User: The target is a cupin domain-containing protein from Actinomycetes.

Target sequence: MLADVEPPFIPEGASGMTVFVEWEPGHTGSPPHRHSGPCFGYVLEGAVRWELEGEPERVIKAGETFWEPGGEVIHYQNGNASSDVPAKYIVFMMCAPGQPMLTLVEEQELTERAHLRASRPTD

Starting minibinder: LEKIRVVADKGKGRIYMQDFKLIDGSSLSEQFELFFEEGLELYERVEEFKKNGDEEQLVYVDSDDDDDELPFFFV

Backbone model:
């Protein structure tokens, strides 16, 4: 069952975007970022490292779903959890009108908000 | 068929994108069902392009077409 969740907010006038992401083995994913609205997804192959601000890092495996609220929450990690196989996953994004798929977070803000991270980096 | 926008990280990662039309009056559950149908189709189209070498369905997106800058659009 896909998650039956209600995100904290849905942007007024939101548009949708379907995304398919493919990371080669060992790929570290996107830099820390935010989304203007909620995203929902499903891992098709491999495994994805997953860390949102305020939640421990975890691994999402093929066949599992995930979601993120967007807004102020920083998405820290979405890289490939494996050094041996590719990771492939799909994401449904609800984007605020005129906003990009994601916005990178500047280093100063990452430093200021680091105390909100729940996980310690592995290694 | 609508072309698929692609951002490529010099062969190490790829992000394929299509706009998804939200349907007024749909329940959230109905939106998720449509999302998975569209997402699986996107995945299947991409995998088929790899097998057949049919890249005319892809439009490579790069904010600057320059190797010196990173793209903004990752999940």

All structures and binding changes here are computed predictions, not laboratory measurements.

The first step is p.Lys12Gly/p.Phe32Ile/p.Phe74Asn. Binder Lys12 pairs backbones with target Glu24, Phe32 rests on target Phe40 and Phe92, and Phe74 on target Ser30. Tag the prediction: better, worse or tie.

Model: Better, so this becomes the parent, the design that subsequent mutations build on. Gly12 keeps the backbone pairing, which needs no side chain, and Asn74 has no steady contact. Ile32 holds both target phenylalanines and adds Leu2. It may fit that hydrophobic patch better, though no mutation is isolated.

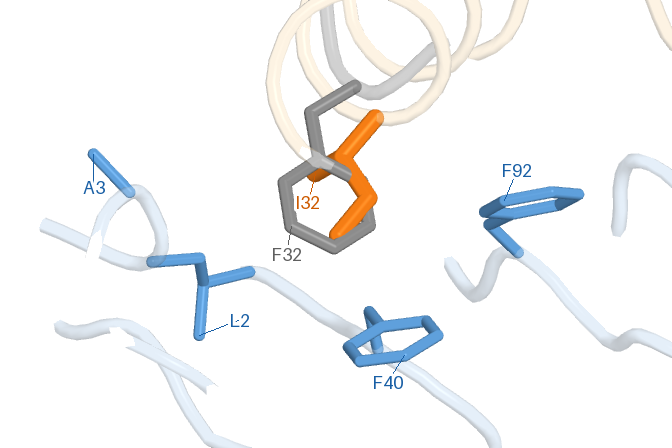
Binder p.Phe32Ile, old side chain gray and new orange, with target Leu2, Ala3, Phe40 and Phe92 in blue. Here and below, any dashes link polar atoms that lie close in one sampled model; the text goes by what most predictions agree on, which may be fewer bonds.

User: Binder Gly12 pairs with target Glu24, Ile15 contacts target Val21, Trp23 and Met101, and Phe72 grazes target Pro31. True or false: p.Gly12Gln/p.Ile15Arg/p.Phe72Leu would boost predicted affinity.

Model: False; predicted affinity goes down, and the parent stays. Gln12 still pairs, Leu72 makes no lasting contact, and Arg15 loses target Trp23. A charged side chain probably suits this nonpolar patch poorly.

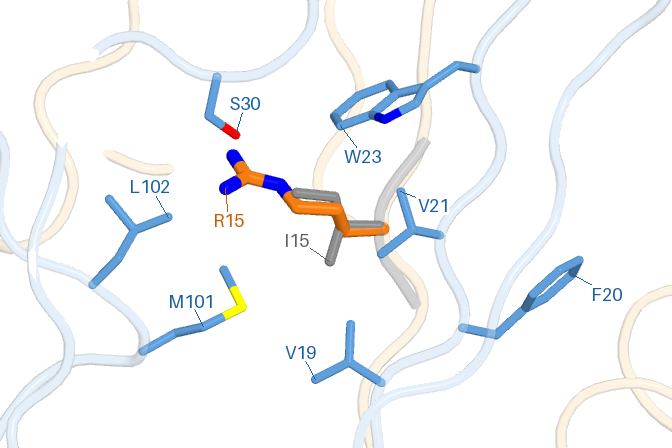
Binder p.Ile15Arg with target residues including Val21, Trp23 and Met101.

User: Binder Gly11 brushes target Glu24 and His27. Binder Phe20 pairs backbones with target Gly16 and lies against it, Met17 and Phe92. Assume p.Gly11Asp/p.Phe20Val were introduced. Is binding predicted to drop?

Model: No, it's predicted to stay about level, and the parent is kept. Asp11 remains peripheral, while Val20 preserves the pairing and trades target Phe92 for Thr18. The ring appears dispensable.

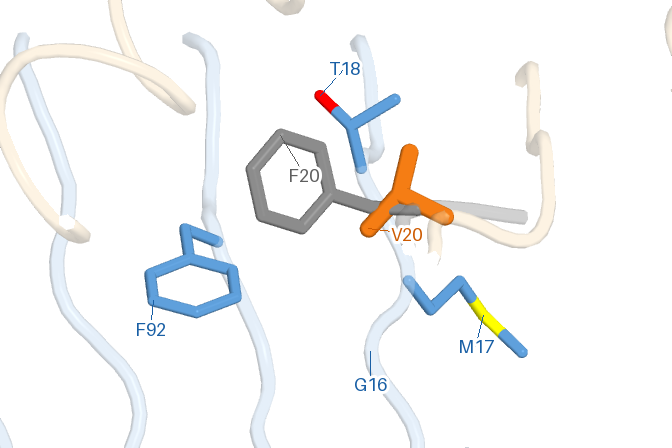
Binder p.Phe20Val with target Gly16, Met17, Thr18 and Phe92.

User: Binder Arg14 and Tyr16 pair backbones with target Glu22 and Phe20, respectively. Binder Tyr16 also leans on that Phe20, and Leu42 covers target Thr18, Val19 and Phe20. How would you characterise the modelled impact of p.Arg14Met/p.Tyr16Trp/p.Leu42Pro on the bound state?

Model: It is predicted to be strongly destabilised, so the variant is dropped. No reliable pose emerges to read contacts from. Proline lacks the amide hydrogen a helix needs, making binder Pro42 a suspect, though bulky Trp16 could contribute.

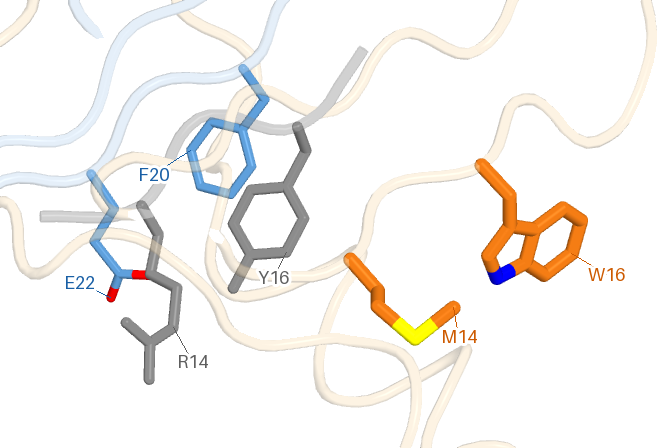
Binder p.Tyr16Trp and p.Arg14Met, laid onto the parent's pose, with target Phe20 and Glu22.

User: Binder Tyr43 touches target Phe20 and Leu44 and hydrogen-bonds to Glu45, while binder Leu70 has no steady partner. Determine whether predicted binding rises after p.Tyr43Phe/p.Leu70Phe.

Model: No, it's predicted to stay roughly flat, leaving the parent in place. Phe43 keeps the packing without the hydrogen bond, and Phe70 reaches target Met101 and Leu102. Either both changes matter little or they offset each other.

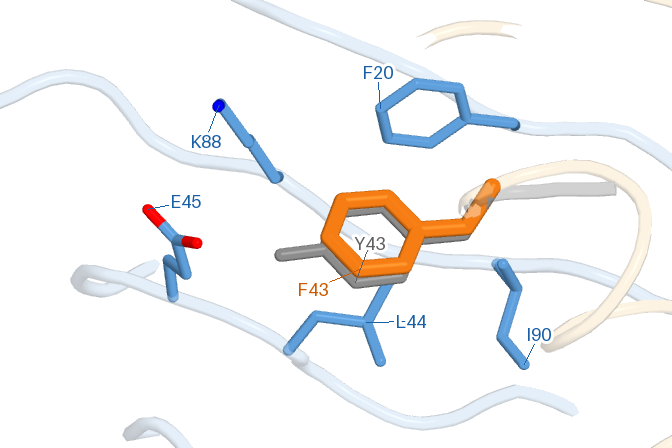
Binder p.Tyr43Phe with target residues including Phe20, Leu44 and Glu45.

User: Neither Ile23 nor Asn74, both in binder loops, holds a steady target contact. Is complex formation predicted to be favoured or disfavoured by p.Ile23Pro/p.Asn74Phe?

Model: Disfavoured, and the parent stands. Neither new residue engages the target, so direct contacts don't explain it. Elsewhere, binder Asp9 loses its hydrogen bond to target His27 and binder Ile15 leaves target Met101, suggesting an indirect shift.

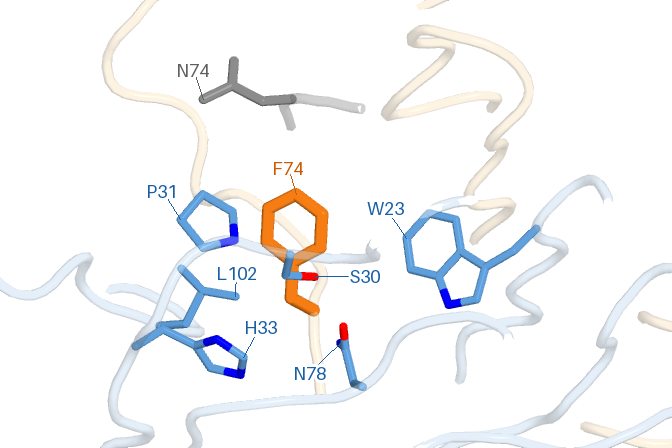
Binder p.Asn74Phe, with the parent laid onto the new pose, near target Trp23, Ser30 and Pro31.

User: Binder Lys50 forms a salt bridge with target Glu22 but sits near the like charge of Lys88. Binder Phe73 touches target Trp23, and Asn74 is free. Tag the prediction for p.Lys50Ser/p.Phe73Asn/p.Asn74Leu: better, worse or tie.

Model: Tie, so the parent is unchanged. None of the new residues holds the target, but binder Leu70 takes over target Trp23. Removing binder Lys50 sheds both an attraction and a repulsion, which may cancel.

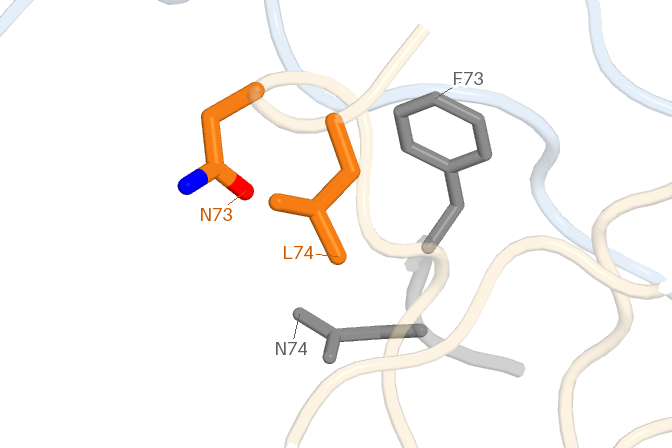
Binder p.Phe73Asn and p.Asn74Leu, with the parent laid onto the new pose and no target residue close enough to draw.

User: Binder Asp9 hydrogen-bonds to target His27. Binder Glu38 and Gly39 skim target Thr18, and Gly39 also Ile90. True or false: p.Asp9Gly/p.Glu38Thr/p.Gly39His would raise predicted affinity.

Model: False; predicted affinity falls, and the variant is set aside. Gly9 and Thr38 lose touch, while His39 hydrogen-bonds to target Tyr42 and packs against it and Ile90. Losing the aspartate's bond may outweigh that, or histidine may crowd a space that suits glycine.

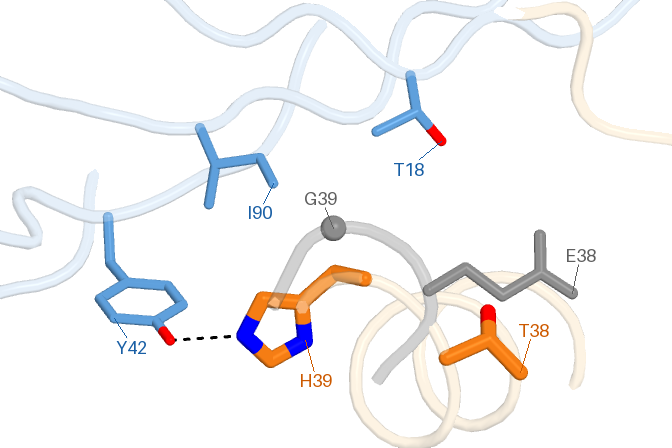
Binder p.Gly39His and p.Glu38Thr with target Thr18, Tyr42 and Ile90.

User: Binder Met17 contacts target Met17 and Met101, and binder Leu40 only just reaches target Leu44 and Ile90. With p.Met17Tyr/p.Leu40Phe, is binding predicted to drop?

Model: No, it's predicted to rise, and this is the new parent. Tyr17 keeps both methionines and adds target Val19, while Phe40 settles against target Tyr42, Leu44 and Ile90. The rings plausibly cover these hydrophobic surfaces more fully, though their shares can't be separated.

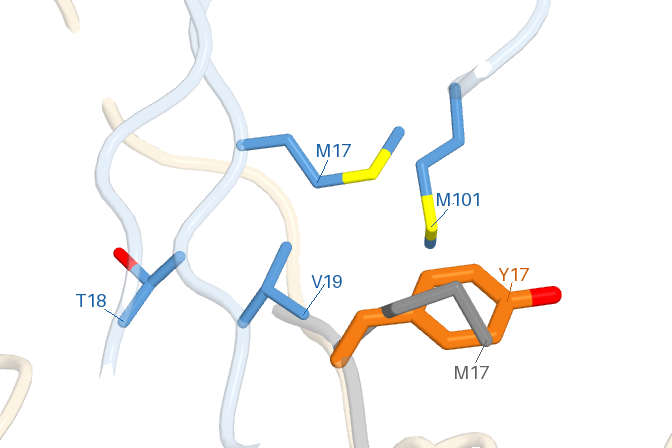
Binder p.Met17Tyr with target Met17, Thr18, Val19 and Met101.

User: Binder Phe20 pairs with target Gly16 and touches Met17 and Phe92. Binder Phe35 covers target Thr18, Ile90, Val91 and Phe92, and Tyr43 meets target Phe20, Leu44 and Glu45. What is the modelled impact of p.Phe20Leu/p.Phe35Asp/p.Tyr43Leu on the bound state?

Model: It is predicted to be greatly destabilised, so the parent remains. Leu20 touches target Ser15 and Met17 without the pairing, Leu43 loses the Glu45 bond, and Asp35 retains only Phe92. Earlier ties tolerate changes at binder positions 20 and 43, so a carboxylate on a hydrophobic surface is the likeliest cause.

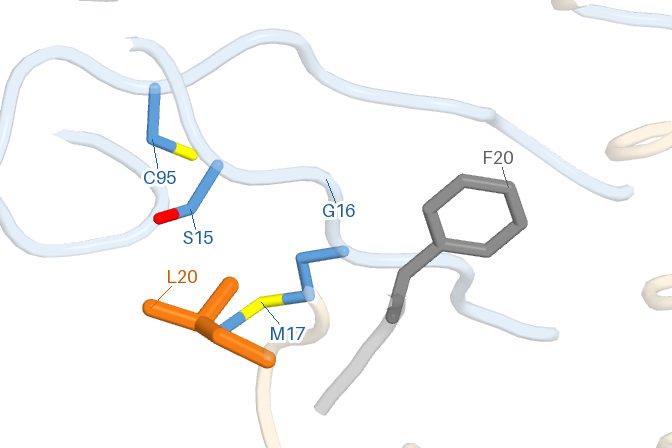
Binder p.Phe20Leu, with the parent laid onto the new pose, near target Ser15, Gly16 and Met17.

User: Binder Gln18 pairs backbones with target Thr18, Phe20 still meets target Gly16, Met17 and Phe92, and Pro71 rests on target Leu104. Determine whether predicted binding rises after p.Gln18Leu/p.Phe20Val/p.Pro71Gln.

Model: Yes, it's predicted to rise, and the variant becomes the parent. Leu18 keeps the pairing and adds packing on target Thr18, which binder Glu38 now hydrogen-bonds to. Val20 sits against target Ser15 and Met17 without pairing, and Gln71 bonds to the backbone of target Leu102. Since Val20 features in an earlier tie, the other mutations may matter more.

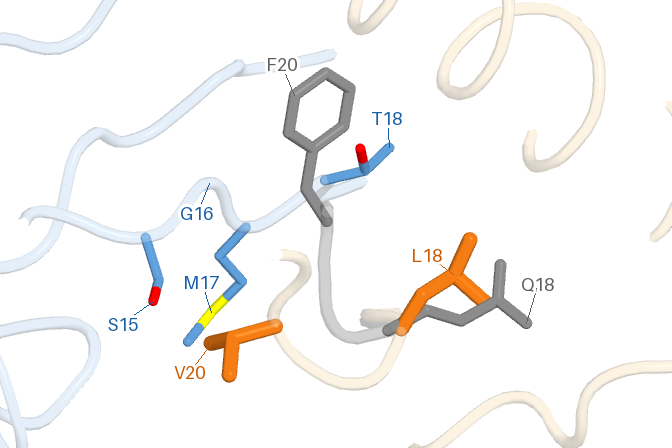
Binder p.Phe20Val and p.Gln18Leu, with the previous parent laid onto the new pose, near target Ser15, Gly16, Met17 and Thr18.

User: Binder Leu28 contacts target Pro7, Phe40 and Met94, and Ile32 target Leu2, Phe40 and Phe92. In this parent, binder Asn74 hydrogen-bonds to target Thr28, Gly29 and Ser30. Does the prediction favour or disfavour complex formation with p.Leu28Phe/p.Ile32Phe/p.Asn74Tyr?

Model: It disfavours it, so the parent is retained. Phe28 adds target Glu6 and Ile10, but Phe32 loses Phe92, and Tyr74 merely lies against target Pro31 and Leu104. The lost hydrogen bonds may be costly, as a small amide suits exposed loop backbone, and the helix's new rings may crowd each other.

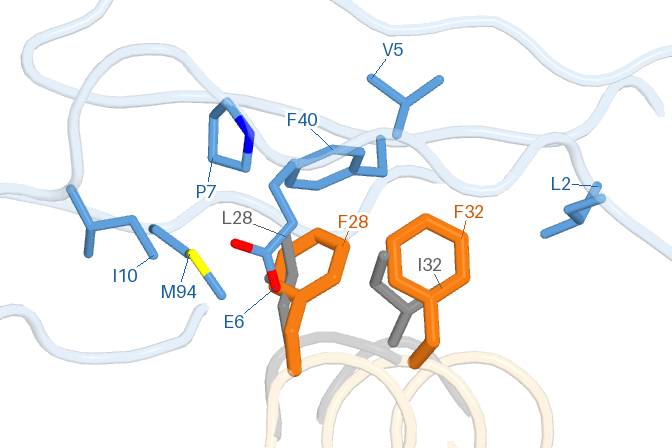
Binder p.Leu28Phe and p.Ile32Phe with target residues including Leu2, Pro7, Phe40 and Met94.

User: Binder Lys21 pairs backbones with target Gly16, Gln31 touches target Phe92, and Gln71 bonds to target Leu102. Is the prediction for p.Lys21Gln/p.Gln31Met/p.Gln71Ile better, worse or a tie?

Model: Worse, and it isn't carried forward. Gln21 keeps the pairing and Met31 adds target Met94, but Ile71, with no polar side chain, lets go of the target. Binder Leu18 also loses its hold on target Thr18. Either loss could be responsible.

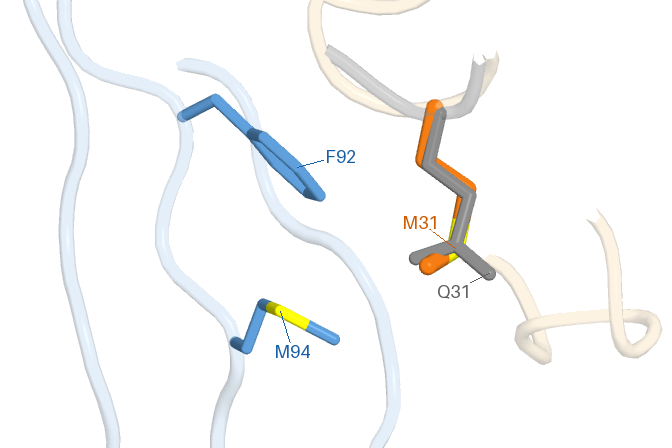
Binder p.Gln31Met with target Phe92 and Met94.

User: Binder Tyr16 pairs with and leans on target Phe20, and Lys21 pairs with target Gly16. Binder Glu47 forms a salt bridge with target Lys88, near the like charges of Glu22 and Glu45. True or false: p.Tyr16Phe/p.Lys21Met/p.Glu47Ser would boost predicted affinity.

Model: False; predicted affinity declines, and the parent holds. Phe16 keeps its contacts, but Met21 and Ser47 have no steady ones. Target Gly16 pairs with binder Val20 instead, and binder Ile23 leaves target Ala14 and Ser15. That rearrangement or the missing salt bridge may explain the decline.

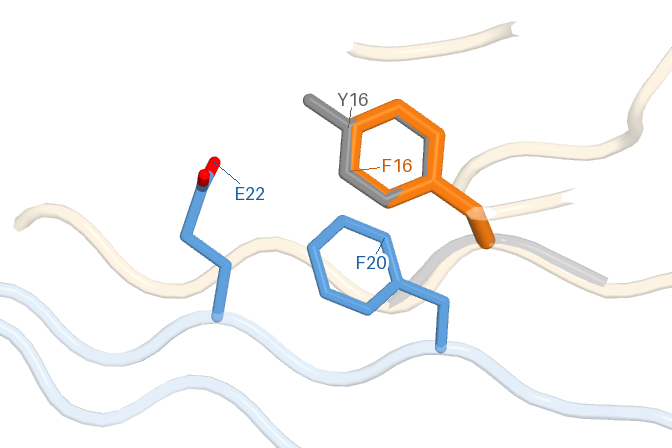
Binder p.Tyr16Phe with target Phe20 and Glu22.

User: Binder Leu18 pairs with and packs against target Thr18, Lys21 pairs with target Gly16, and Val46 touches target Phe20. Assume p.Leu18Lys/p.Lys21Arg/p.Val46Glu were introduced. Is binding predicted to drop?

Model: Yes, it's predicted to drop sharply, so the parent stays. Lys18 keeps only the backbone pairing, Arg21 disengages, and Glu46 lies against target Phe20. Putting charges where nonpolar side chains meet the target's sheet probably costs the most.

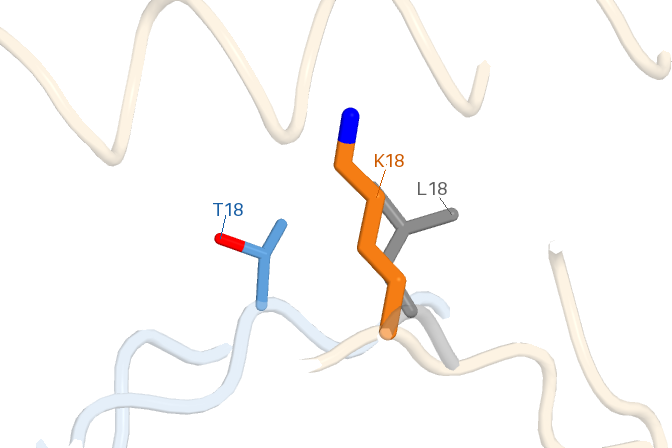
Binder p.Leu18Lys with target Thr18.

User: Binder Ile15 contacts target Val21, Trp23 and Met101, and Phe35 now rests on target Gly16 and Phe92. How would you characterise the modelled impact of p.Ile15Leu/p.Phe35Leu on the bound state?

Model: It is predicted to be destabilised, and the variant is not kept. Leu15 exchanges target Trp23 for Val19, and Leu35 retains only Phe92. Both remain hydrophobic, so shape seems to matter too. Both tested replacements of binder Ile15 lose the tryptophan.

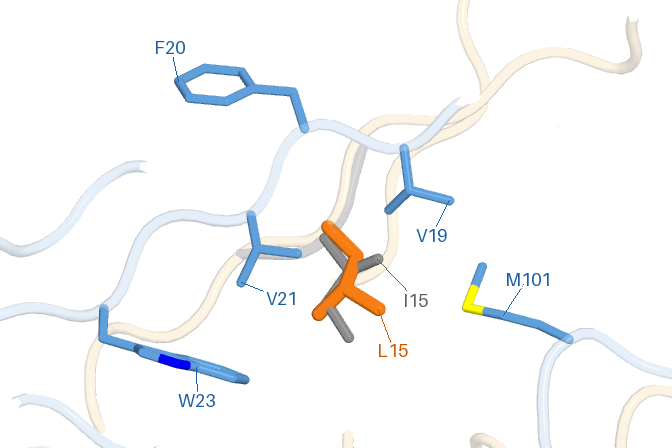
Binder p.Ile15Leu with target residues including Val19, Val21, Trp23 and Met101.

User: Which design is best overall?

Model: The parent from step eleven, which has a confident modelled interface and is predicted to bind far better than the start. It carries p.Lys12Gly/p.Met17Tyr/p.Gln18Leu/p.Phe20Val/p.Phe32Ile/p.Leu40Phe/p.Pro71Gln/p.Phe74Asn.

Its sequence: LEKIRVVADKGGGRIYYLDVKLIDGSSLSEQIELFFEEGFELYERVEEFKKNGDEEQLVYVDSDDDDDELQFFNV

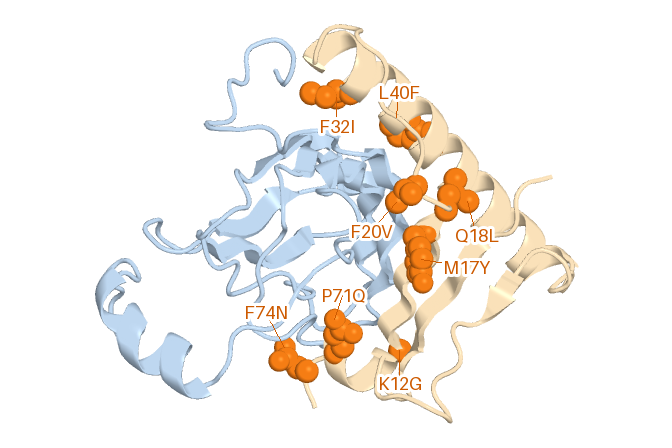
The final complex, target pale blue and binder pale orange, with side chains that differ from the start as orange spheres.

User: What does this target want from a binder?

Model: Mutations come in groups, so individual preferences are inferences. The predictions favour a strand whose positions 12, 14, 16 and 18 pair backbones with target Glu24, Glu22, Phe20 and Thr18. Its packing side chains are best hydrophobic: Ile15 against target Val21 and Trp23, Tyr17 against target Val19 and Met101, and Leu18 against target Thr18.

They also favour a helix with a nonpolar face. Binder Leu28 and Ile32 supply aliphatic chains around target Phe40, binder Phe35, Phe36 and Phe40 lay rings across target Phe92, Ile90 and Tyr42, and binder Leu42, Tyr43 and Val46 surround target Phe20. At the edges, polar residues fit: binder Asp9 for target His27, Glu47 for target Lys88, and Gln71 and Asn74 for target loop backbone.

The predictions argue against charges at binder positions 15, 18, 35 and 46, proline within the helix, and extra bulk at 28 and 32 together. Even swapping one hydrophobic residue for another appears risky if it gives up an existing contact.